Nanobody design against bacterial ribosomal protein bL21

A lysine on a loop, just beyond a strand rich in valine and leucine, marks this site on bL21, a protein of the large ribosomal subunit. Every structure and binding effect described here is computed, and none is measured.

Target: MKYAIVESGGKQYKAVEGSAIEVDRLSNQPGDQVTLDTVLLVVEDDKVLVGKPTVKGAQVKTTVEEHIKGKKIVVFKYRPKKRIRVKTGHRQQYTRLKVDSILVE

Starting nanobody: QVQLVESGGGLVQAGGSLRLSCAASGRTSSIYAMGWFRRAPGKEREFVATIVLDGGRTFYTDSVKGRFTISRDHAKNTVSLQMNSLRPEDTAVYYCAALLDTPNDNYAAPISYWGQGTRVTVSA

The predicted pose of the binder on its target:
Amino acid sequence: MKYAIVESGGKQYKAVEGSAIEVDRLSNQPGDQVTLDTVLLVVEDDKVLVGKPTVKGAQVKTTVEEHIKGKKIVVFKYRPKKRIRVKTGHRQQYTRLKVDSILVE
Amino acid sequence: QVQLVESGGGLVQAGGSLRLSCAASGRTSSIYAMGWFRRAPGKEREFVATIVLDGGRTFYTDSVKGRFTISRDHAKNTVSLQMNSLRPEDTAVYYCAALLDTPNDNYAAPISYWGQGTRVTVSA
Repeated sequence: MKYAIVESGGKQYKAVEGSAIEVDRLSNQPGDQVTLDTVLLVVEDDKVLVGKPTVKGAQVKTTVEEHIKGKKIVVFKYRPKKRIRVKTGHRQQYTRLKVDSILVE
Repeated sequence: QVQLVESGGGLVQAGGSLRLSCAASGRTSSIYAMGWFRRAPGKEREFVATIVLDGGRTFYTDSVKGRFTISRDHAKNTVSLQMNSLRPEDTAVYYCAALLDTPNDNYAAPISYWGQGTRVTVSA
């Protein structure tokens, strides 16, 4: 099994060829190709390449499948001295990327 | 050359915890990262976790994130894997591995040194 750990938006994701990952929302449209080149780790069976800090020359080629929203959360703000209560809703937005290939030069 | 000795395996019920340790000896100054792999019955060995010894960056396979923690002990070149909320699917022989630093600036290539393995059995 071959996969890479990539960084996107300060978060790490496991990218397995032929699978999908859900990253923080990207501006790309469905059908666009996105190359993730901040590759921290590549694993192929027993072989592991650990970046210093990245694996230079490694690329994860992806295709944008769709944009999705996470579960709604309620952000609650309370200021005791002023007795102010603020309630807002938020849904984290994500982009699903199909992992087409992992390349290491 | 590097020798790796694992310890801490055993039998535990689902939901339980175990802590694995790996001590490296020999020519350890060349070790860049240490990690854990596991082989479940009838399956190939798979990556579990790794830690870069300088700076402490960690990487985990998805199935163990939030449940397993790899850490470096005060004794240099010793790493531990704290395994919490164990599931029957975690049953495997767990192997310690050492990844050597290389003159290559791009990555630490695996000249893999492997321990003998320690068996973890998680009963339902």

That lysine is target Lys52, and the strand includes target Val48, Leu49 and Val50. The nanobody covers the area with its three binding loops (CDR1 to CDR3) and part of its framework. Numbering is sequential along each chain and follows no antibody scheme. Residues belong to the binder unless marked as the target's. Each variant is made from the current lead, the best design so far, and compared with it. Swaps carry forward only when the variant takes the lead.

Q: What do R57N and A108S do? Arg57 in CDR2 hydrogen-bonds to the backbone of target Gly51 and Pro53, while Ala108 in CDR3 pairs its backbone with target Val50.

A: Predicted affinity falls, and no reliable binding pose emerges. Asparagine may be too short to replace arginine's bonds, though neither swap is tested alone.

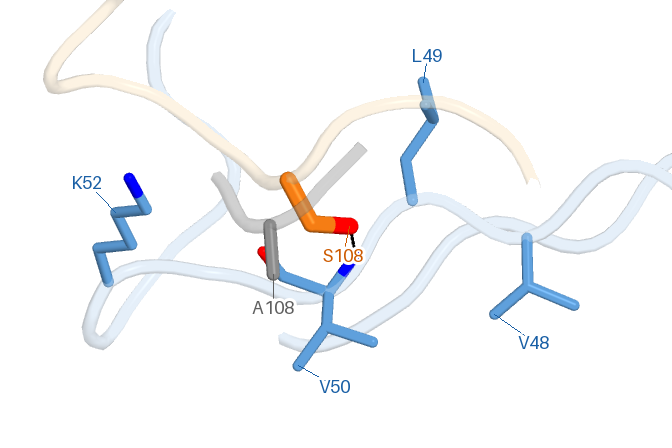
A108S near target Val48 to Val50, with the old side chain gray, the new one orange and target residues blue. Dashes in these pictures mark polar contacts in a single prediction; the text counts only contacts that most of the models share.

Q: Asp101 in CDR3 forms a salt bridge with target Lys52. What happens with D101G?

A: The variant is predicted to bind more tightly and becomes the current lead. Gly101 only grazes the lysine, and several other contacts go, although framework Arg45 gains packing against target Asp46. These contacts do not explain the gain.

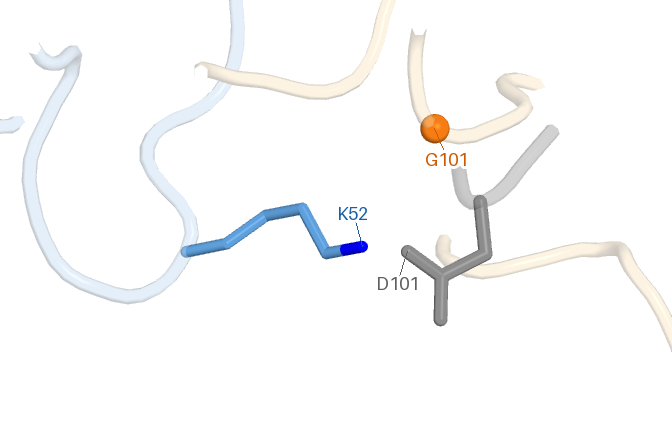
D101G beside target Lys52, with the old binder laid onto the new pose.

Q: How do A108Y and A109V fare? Ala108 bonds to the backbone of target Val50, and Ala109 brushes target Val48 and Leu49.

A: Predicted affinity falls sharply, leaving no dependable pose. Larger side chains may keep this stretch of CDR3 from lying along the strand as before.

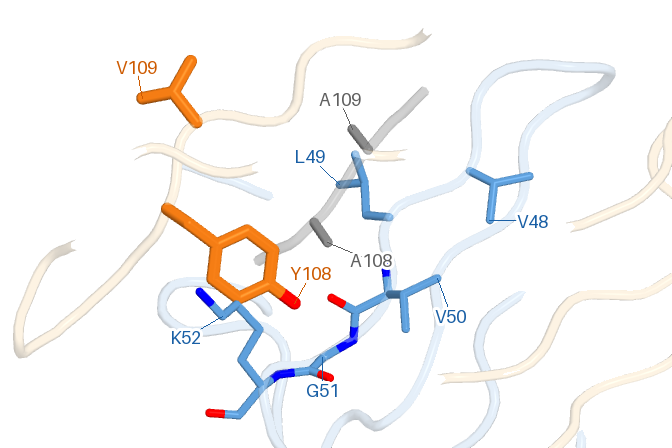
A108Y and A109V laid onto the earlier pose, beside target Val48 to Lys52.

Q: Neither Asn104 nor Ile111 in CDR3 steadily touches the target. What comes of N104D with I111L?

A: This variant is predicted to bind more weakly. Asp104 makes no lasting contact, and Leu111 just reaches target Val48. Despite added packing elsewhere, Ala108 loses its backbone bond to target Val50, which may be the cost.

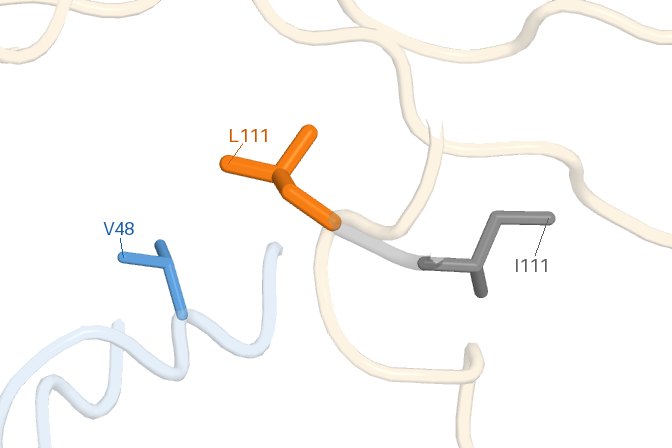
I111L near target Val48, with the old binder laid onto the new pose.

Q: What about G101D with I111L? Gly101 grazes target Lys52, and Ile111 has no regular partner.

A: Predicted affinity rises, and this becomes the current lead. Asp101 packs against target Lys52 and restores the salt bridge, while Tyr32 in CDR1 regains target Val50. Only I111L now separates the lead from the start. Since Leu111 makes no steady contact, its benefit is presumably indirect.

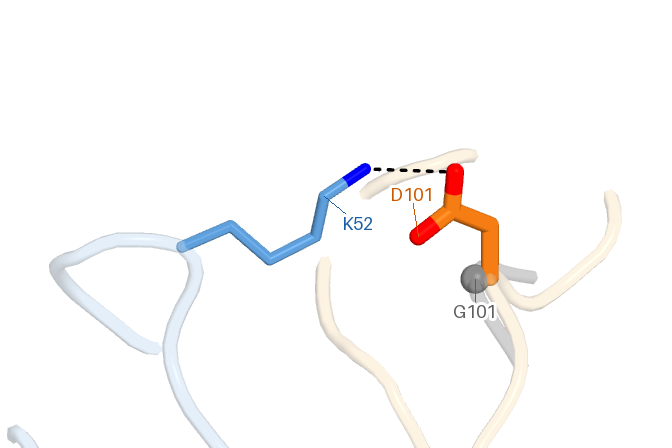
G101D beside target Lys52.

Q: What follows from Y32L and Y107M? Tyr32 rests on target Val50 and Lys52 and hydrogen-bonds to target Gly51. Tyr107 in CDR3 covers target Leu49 and Val55.

A: The pair is predicted to bind much more weakly and cannot be placed reliably. Both replacements are hydrophobic, but neither offers tyrosine's flat ring or hydroxyl, which may matter at either position.

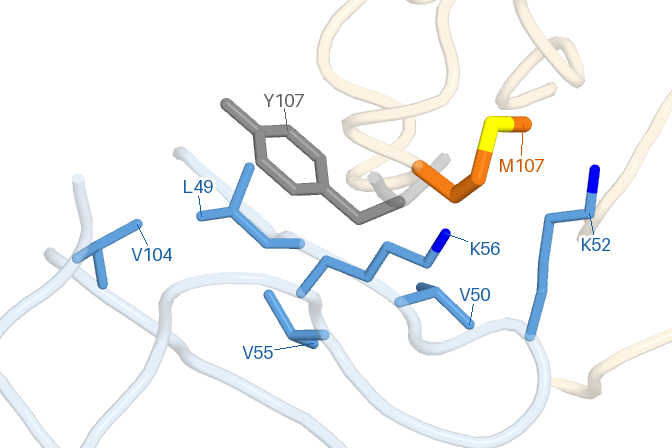
Y107M near target Leu49, Val55 and Lys56.

Q: Gly55 in CDR2 has no steady contact, while Leu99 and Pro110 in CDR3 lie against target Val50 and Val48, respectively. What do G55T, L99F and P110T bring?

A: A large fall in predicted affinity. Phe99 reaches both valines, but Thr110 only skims the target and Thr55 finds no partner. Arg57 also loses contacts with target Gly51 and Pro53, so the losses may outweigh the new packing.

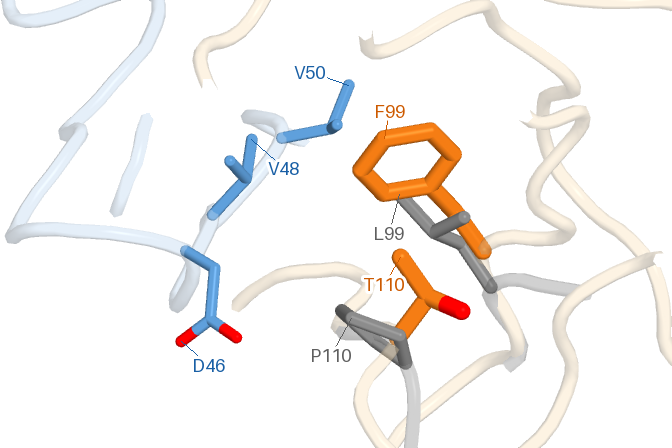
L99F and P110T near target Asp46, Val48 and Val50.

Q: And L99D, N106D and A109V? Leu99 touches target Val50, Asn106 packs and pairs backbones with target Lys56, and Ala109 brushes the strand.

A: Predicted affinity falls steeply, with no trustworthy pose. A charge beside the hydrophobic strand could be costly, but its effect cannot be separated from the other swaps.

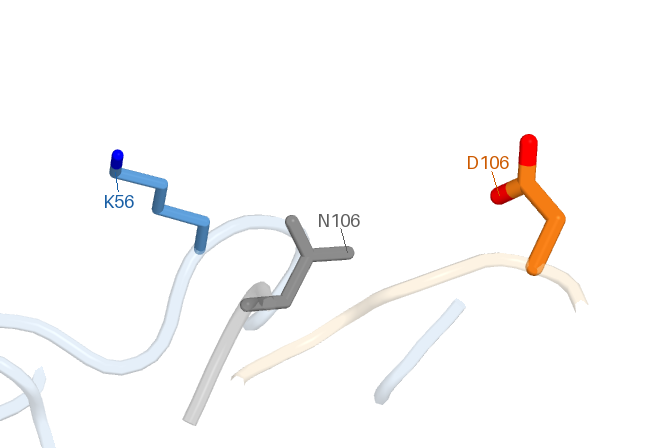
N106D laid onto the earlier pose, beside target Lys56.

Q: How does the lead respond to L99Y, L100Y and P110T? Leu99 and Pro110 touch the strand's valines, while Leu100 has no stable contact.

A: It is predicted to bind far more weakly. Tyr99 spans target Val48 and Val50, Thr110 meets target Leu49, and Tyr100 stays unengaged. Framework Phe37 and Arg45 let go of target Asp46, and that lost packing and salt bridge may account for the fall.

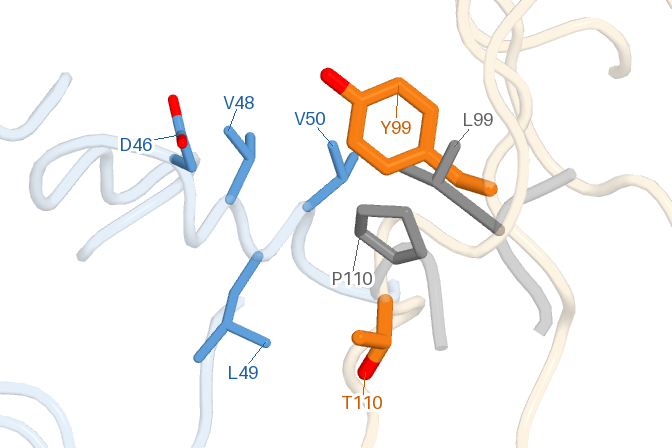
L99Y and P110T near target Asp46 and Val48 to Val50.

Q: What does A109V do alone, where alanine lightly touches target Val48 and Leu49?

A: Predicted affinity falls a long way. Val109 grazes only target Val48, while target Lys52 loses its packing with Asp101 and a salt bridge with Asp105. The branched side chain probably shifts CDR3, and may also have hurt both earlier variants carrying it.

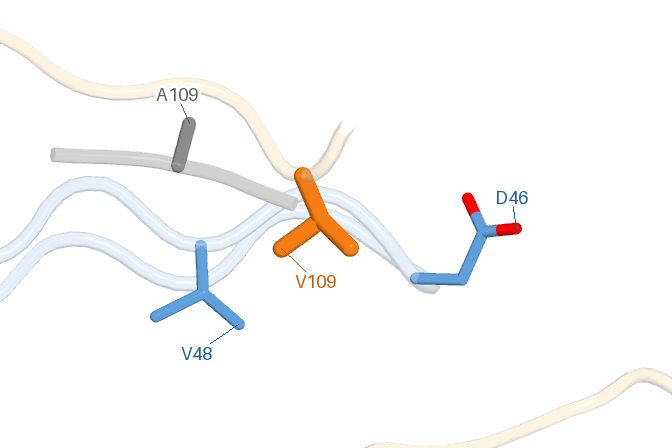
A109V near target Asp46 and Val48, with the old binder laid onto the new pose.

Q: Tyr107 lies over target Leu49 and Val55. What is the effect of Y107K?

A: The variant is predicted to bind much more weakly, and its pose is uncertain. In this version of CDR3, lysine apparently cannot make up for the ring's hydrophobic packing.

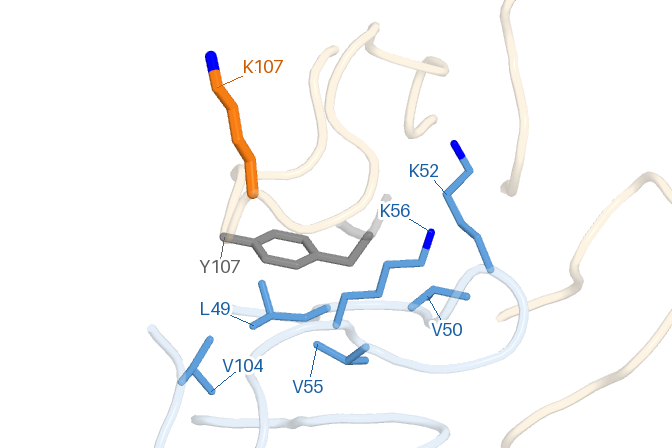
Y107K laid onto the earlier pose, near target Leu49, Val55 and Lys56.

Q: What happens with Y32A, R57K and P110L? Tyr32 and Arg57 both hydrogen-bond to target Gly51, and Pro110 sits on target Val48.

A: Predicted affinity falls heavily. Leu110 packs against target Lys47 and bonds to the backbone of target Val48, but Ala32 and Lys57 hold no steady contacts. Releasing the target's loop is a plausible cause, and keeping the charge at 57 does not preserve that grip here.

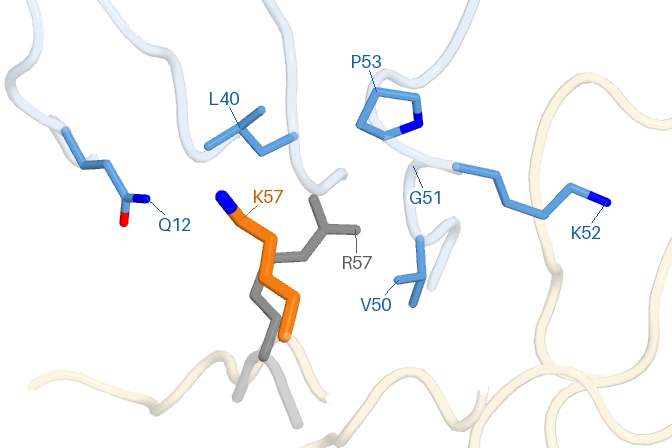
R57K near target Gln12, Leu40, Gly51 and Pro53.

Q: Asn106 holds target Lys56, and Tyr107 covers target Leu49 and Val55. How do N106W and Y107Q fare?

A: They are predicted to make the nanobody bind far more weakly. Neither new residue settles on the target, and Ala108 loses its bond to target Val50, suggesting that this segment lifts away.

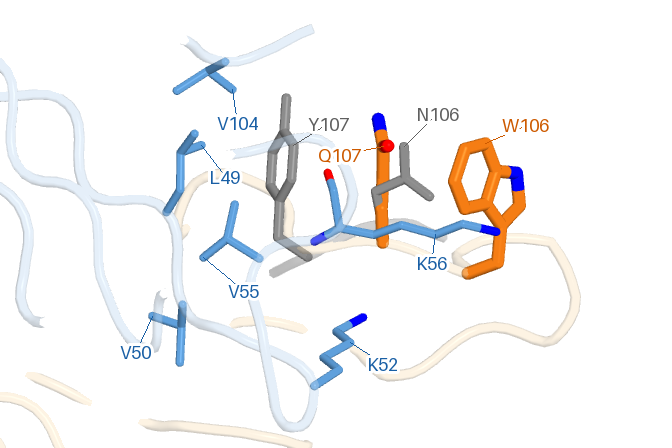
N106W and Y107Q near target Leu49, Val55 and Lys56.

Q: What of L99Y, T102S and N104D? Of the three old residues, only Leu99 has a steady partner, target Val50.

A: Predicted affinity falls. Tyr99 adds target Val48, Ser102 makes a backbone hydrogen bond to target Lys52, and Asp104 remains free. Packing on target Asp46 and Pro53 is lost, perhaps outweighing those gains.

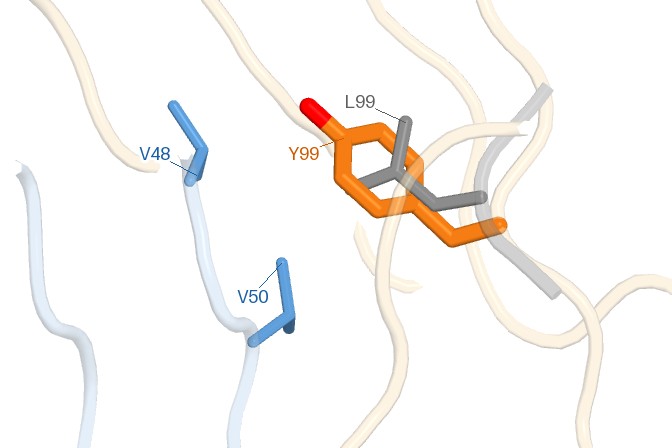
L99Y beside target Val48 and Val50.

Q: What results from Y32L, D105R and Y107L? The tyrosines pack along the target's strand and loop, and Asp105 forms a salt bridge with target Lys52.

A: Predicted affinity falls sharply, and no convincing pose appears. Arginine could repel the lysine, although removing two rings may matter as much.

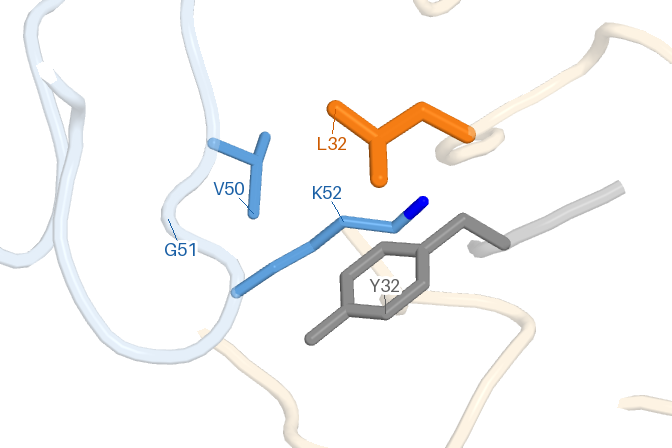
Y32L beside target Val50, Gly51 and Lys52.

Q: In CDR2, Val52 skims target Val50, and Phe59 lies on target Ile5, Leu40 and Leu41. What do V52A and F59L do?

A: The variant is predicted to bind much more weakly, without a settled pose. Smaller side chains may cover this hydrophobic surface poorly.

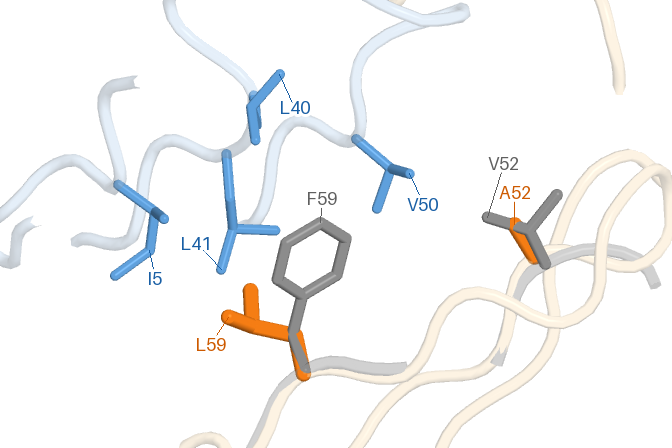
V52A and F59L laid onto the earlier pose, near target Ile5, Leu40, Leu41 and Val50.

Q: How about T50M, D101Q and P110Y? Thr50 in CDR2 grazes target Val50, Asp101 pairs with target Lys52, and Pro110 touches target Val48.

A: There is a large fall in predicted affinity, and the pose is unresolved. Since D101G gives up the same salt bridge without penalty, added bulk is a likelier cause than lost charge.

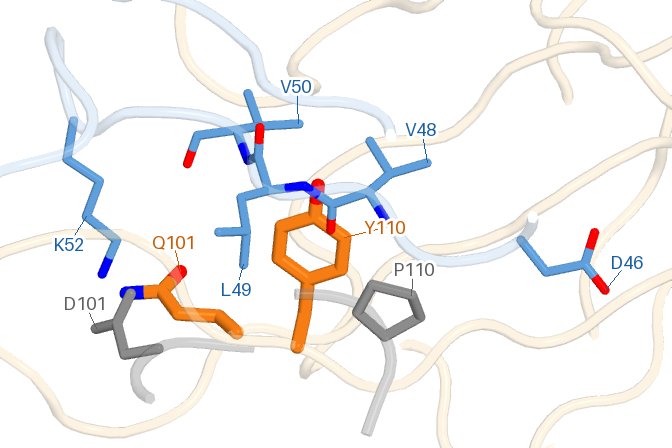
D101Q and P110Y near target Val48 and Lys52.

Q: What comes of L99G, Y107K and P110E? Leu99 touches target Val50, Tyr107 covers target Leu49 and Val55, and Pro110 meets target Val48.

A: Predicted affinity rises, and all three swaps enter the current lead. Gly99 has no steady contact. Lys107 pairs backbones with target Lys56, hydrogen-bonds to the backbone of target Glu105, and packs against both. Glu110 lies against target Lys47 and Leu49. Because Y107K alone is strongly unfavorable, adding glycine or removing proline probably lets CDR3 adopt a shape that suits lysine.

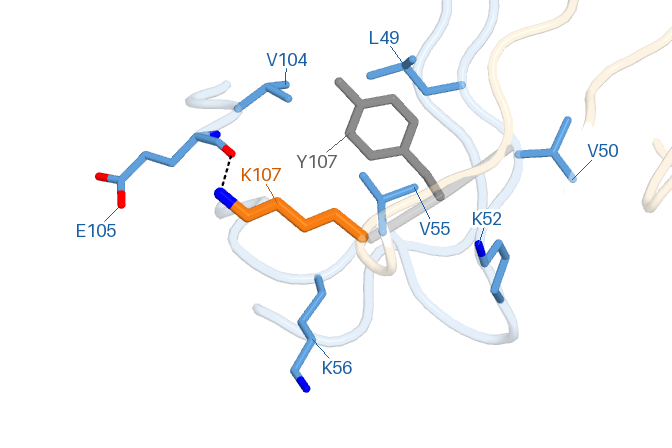
Y107K near target Val55, Lys56 and Glu105.

Q: What do R57V and A109W do? Arg57 now just brushes target Glu7, Gln12 and Leu40, while Ala109 pairs backbones with target Val50 and touches target Lys52.

A: This variant is predicted to bind far more weakly. Val57 has no steady partner. Trp109 keeps alanine's contacts and adds target Gly51, where Tyr32 loses its packing, and framework Glu44 nears the like-charged target Asp45. Crowding and repulsion may both contribute.

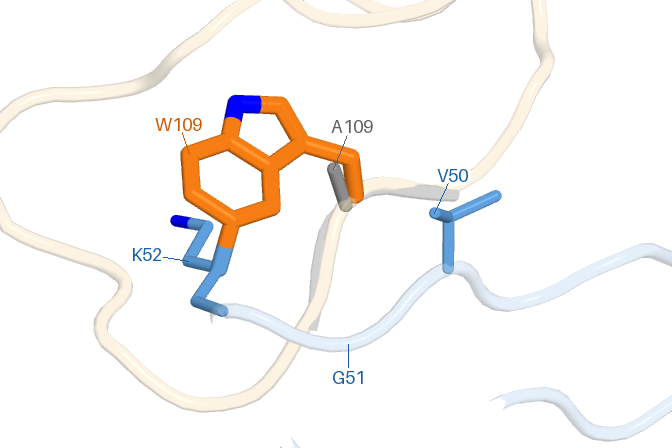
A109W beside target Val50, Gly51 and Lys52.

The best design overall carries L99G, Y107K, P110E and I111L. It is predicted to bind much more tightly than the start, with moderate confidence in the modelled interface.

Its sequence: QVQLVESGGGLVQAGGSLRLSCAASGRTSSIYAMGWFRRAPGKEREFVATIVLDGGRTFYTDSVKGRFTISRDHAKNTVSLQMNSLRPEDTAVYYCAAGLDTPNDNKAAELSYWGQGTRVTVSA

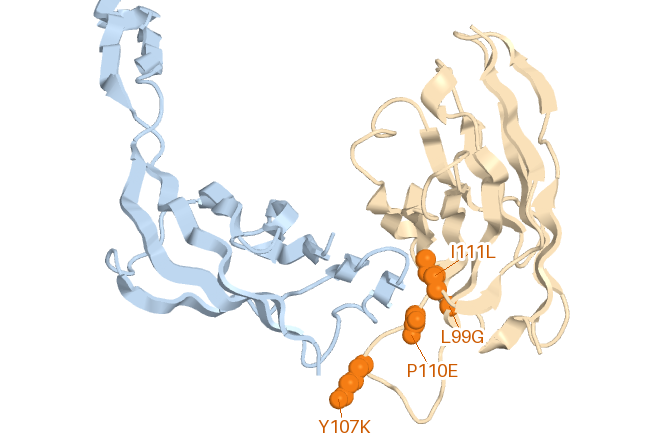
The final complex, with the target pale blue, the binder pale orange and side chains that differ from the start as orange spheres.

The predictions favor a CDR3 that runs along the target's strand, with backbone bonds from Ala109 to target Val50 and from Leu111 to target Val48. Around it, the best design keeps aromatic side chains: Tyr32 at the target's loop, Phe59 on target Ile5, Leu40 and Leu41, and framework Phe37 and Phe47 by target Val48. Opposite charges complete the interface, pairing Arg45 with target Asp46, Asp62 with target Lys14, and Asp101 with target Lys52, though that last bridge can be spared in the starting design.

At 107, the predictions favor tyrosine in the original loop, or lysine when Gly99 and Glu110 accompany it. They argue against enlarging Ala109, and against combinations that put an aromatic ring at 99, remove the rings at 32 or 59, or pull the framework away from target Asp46.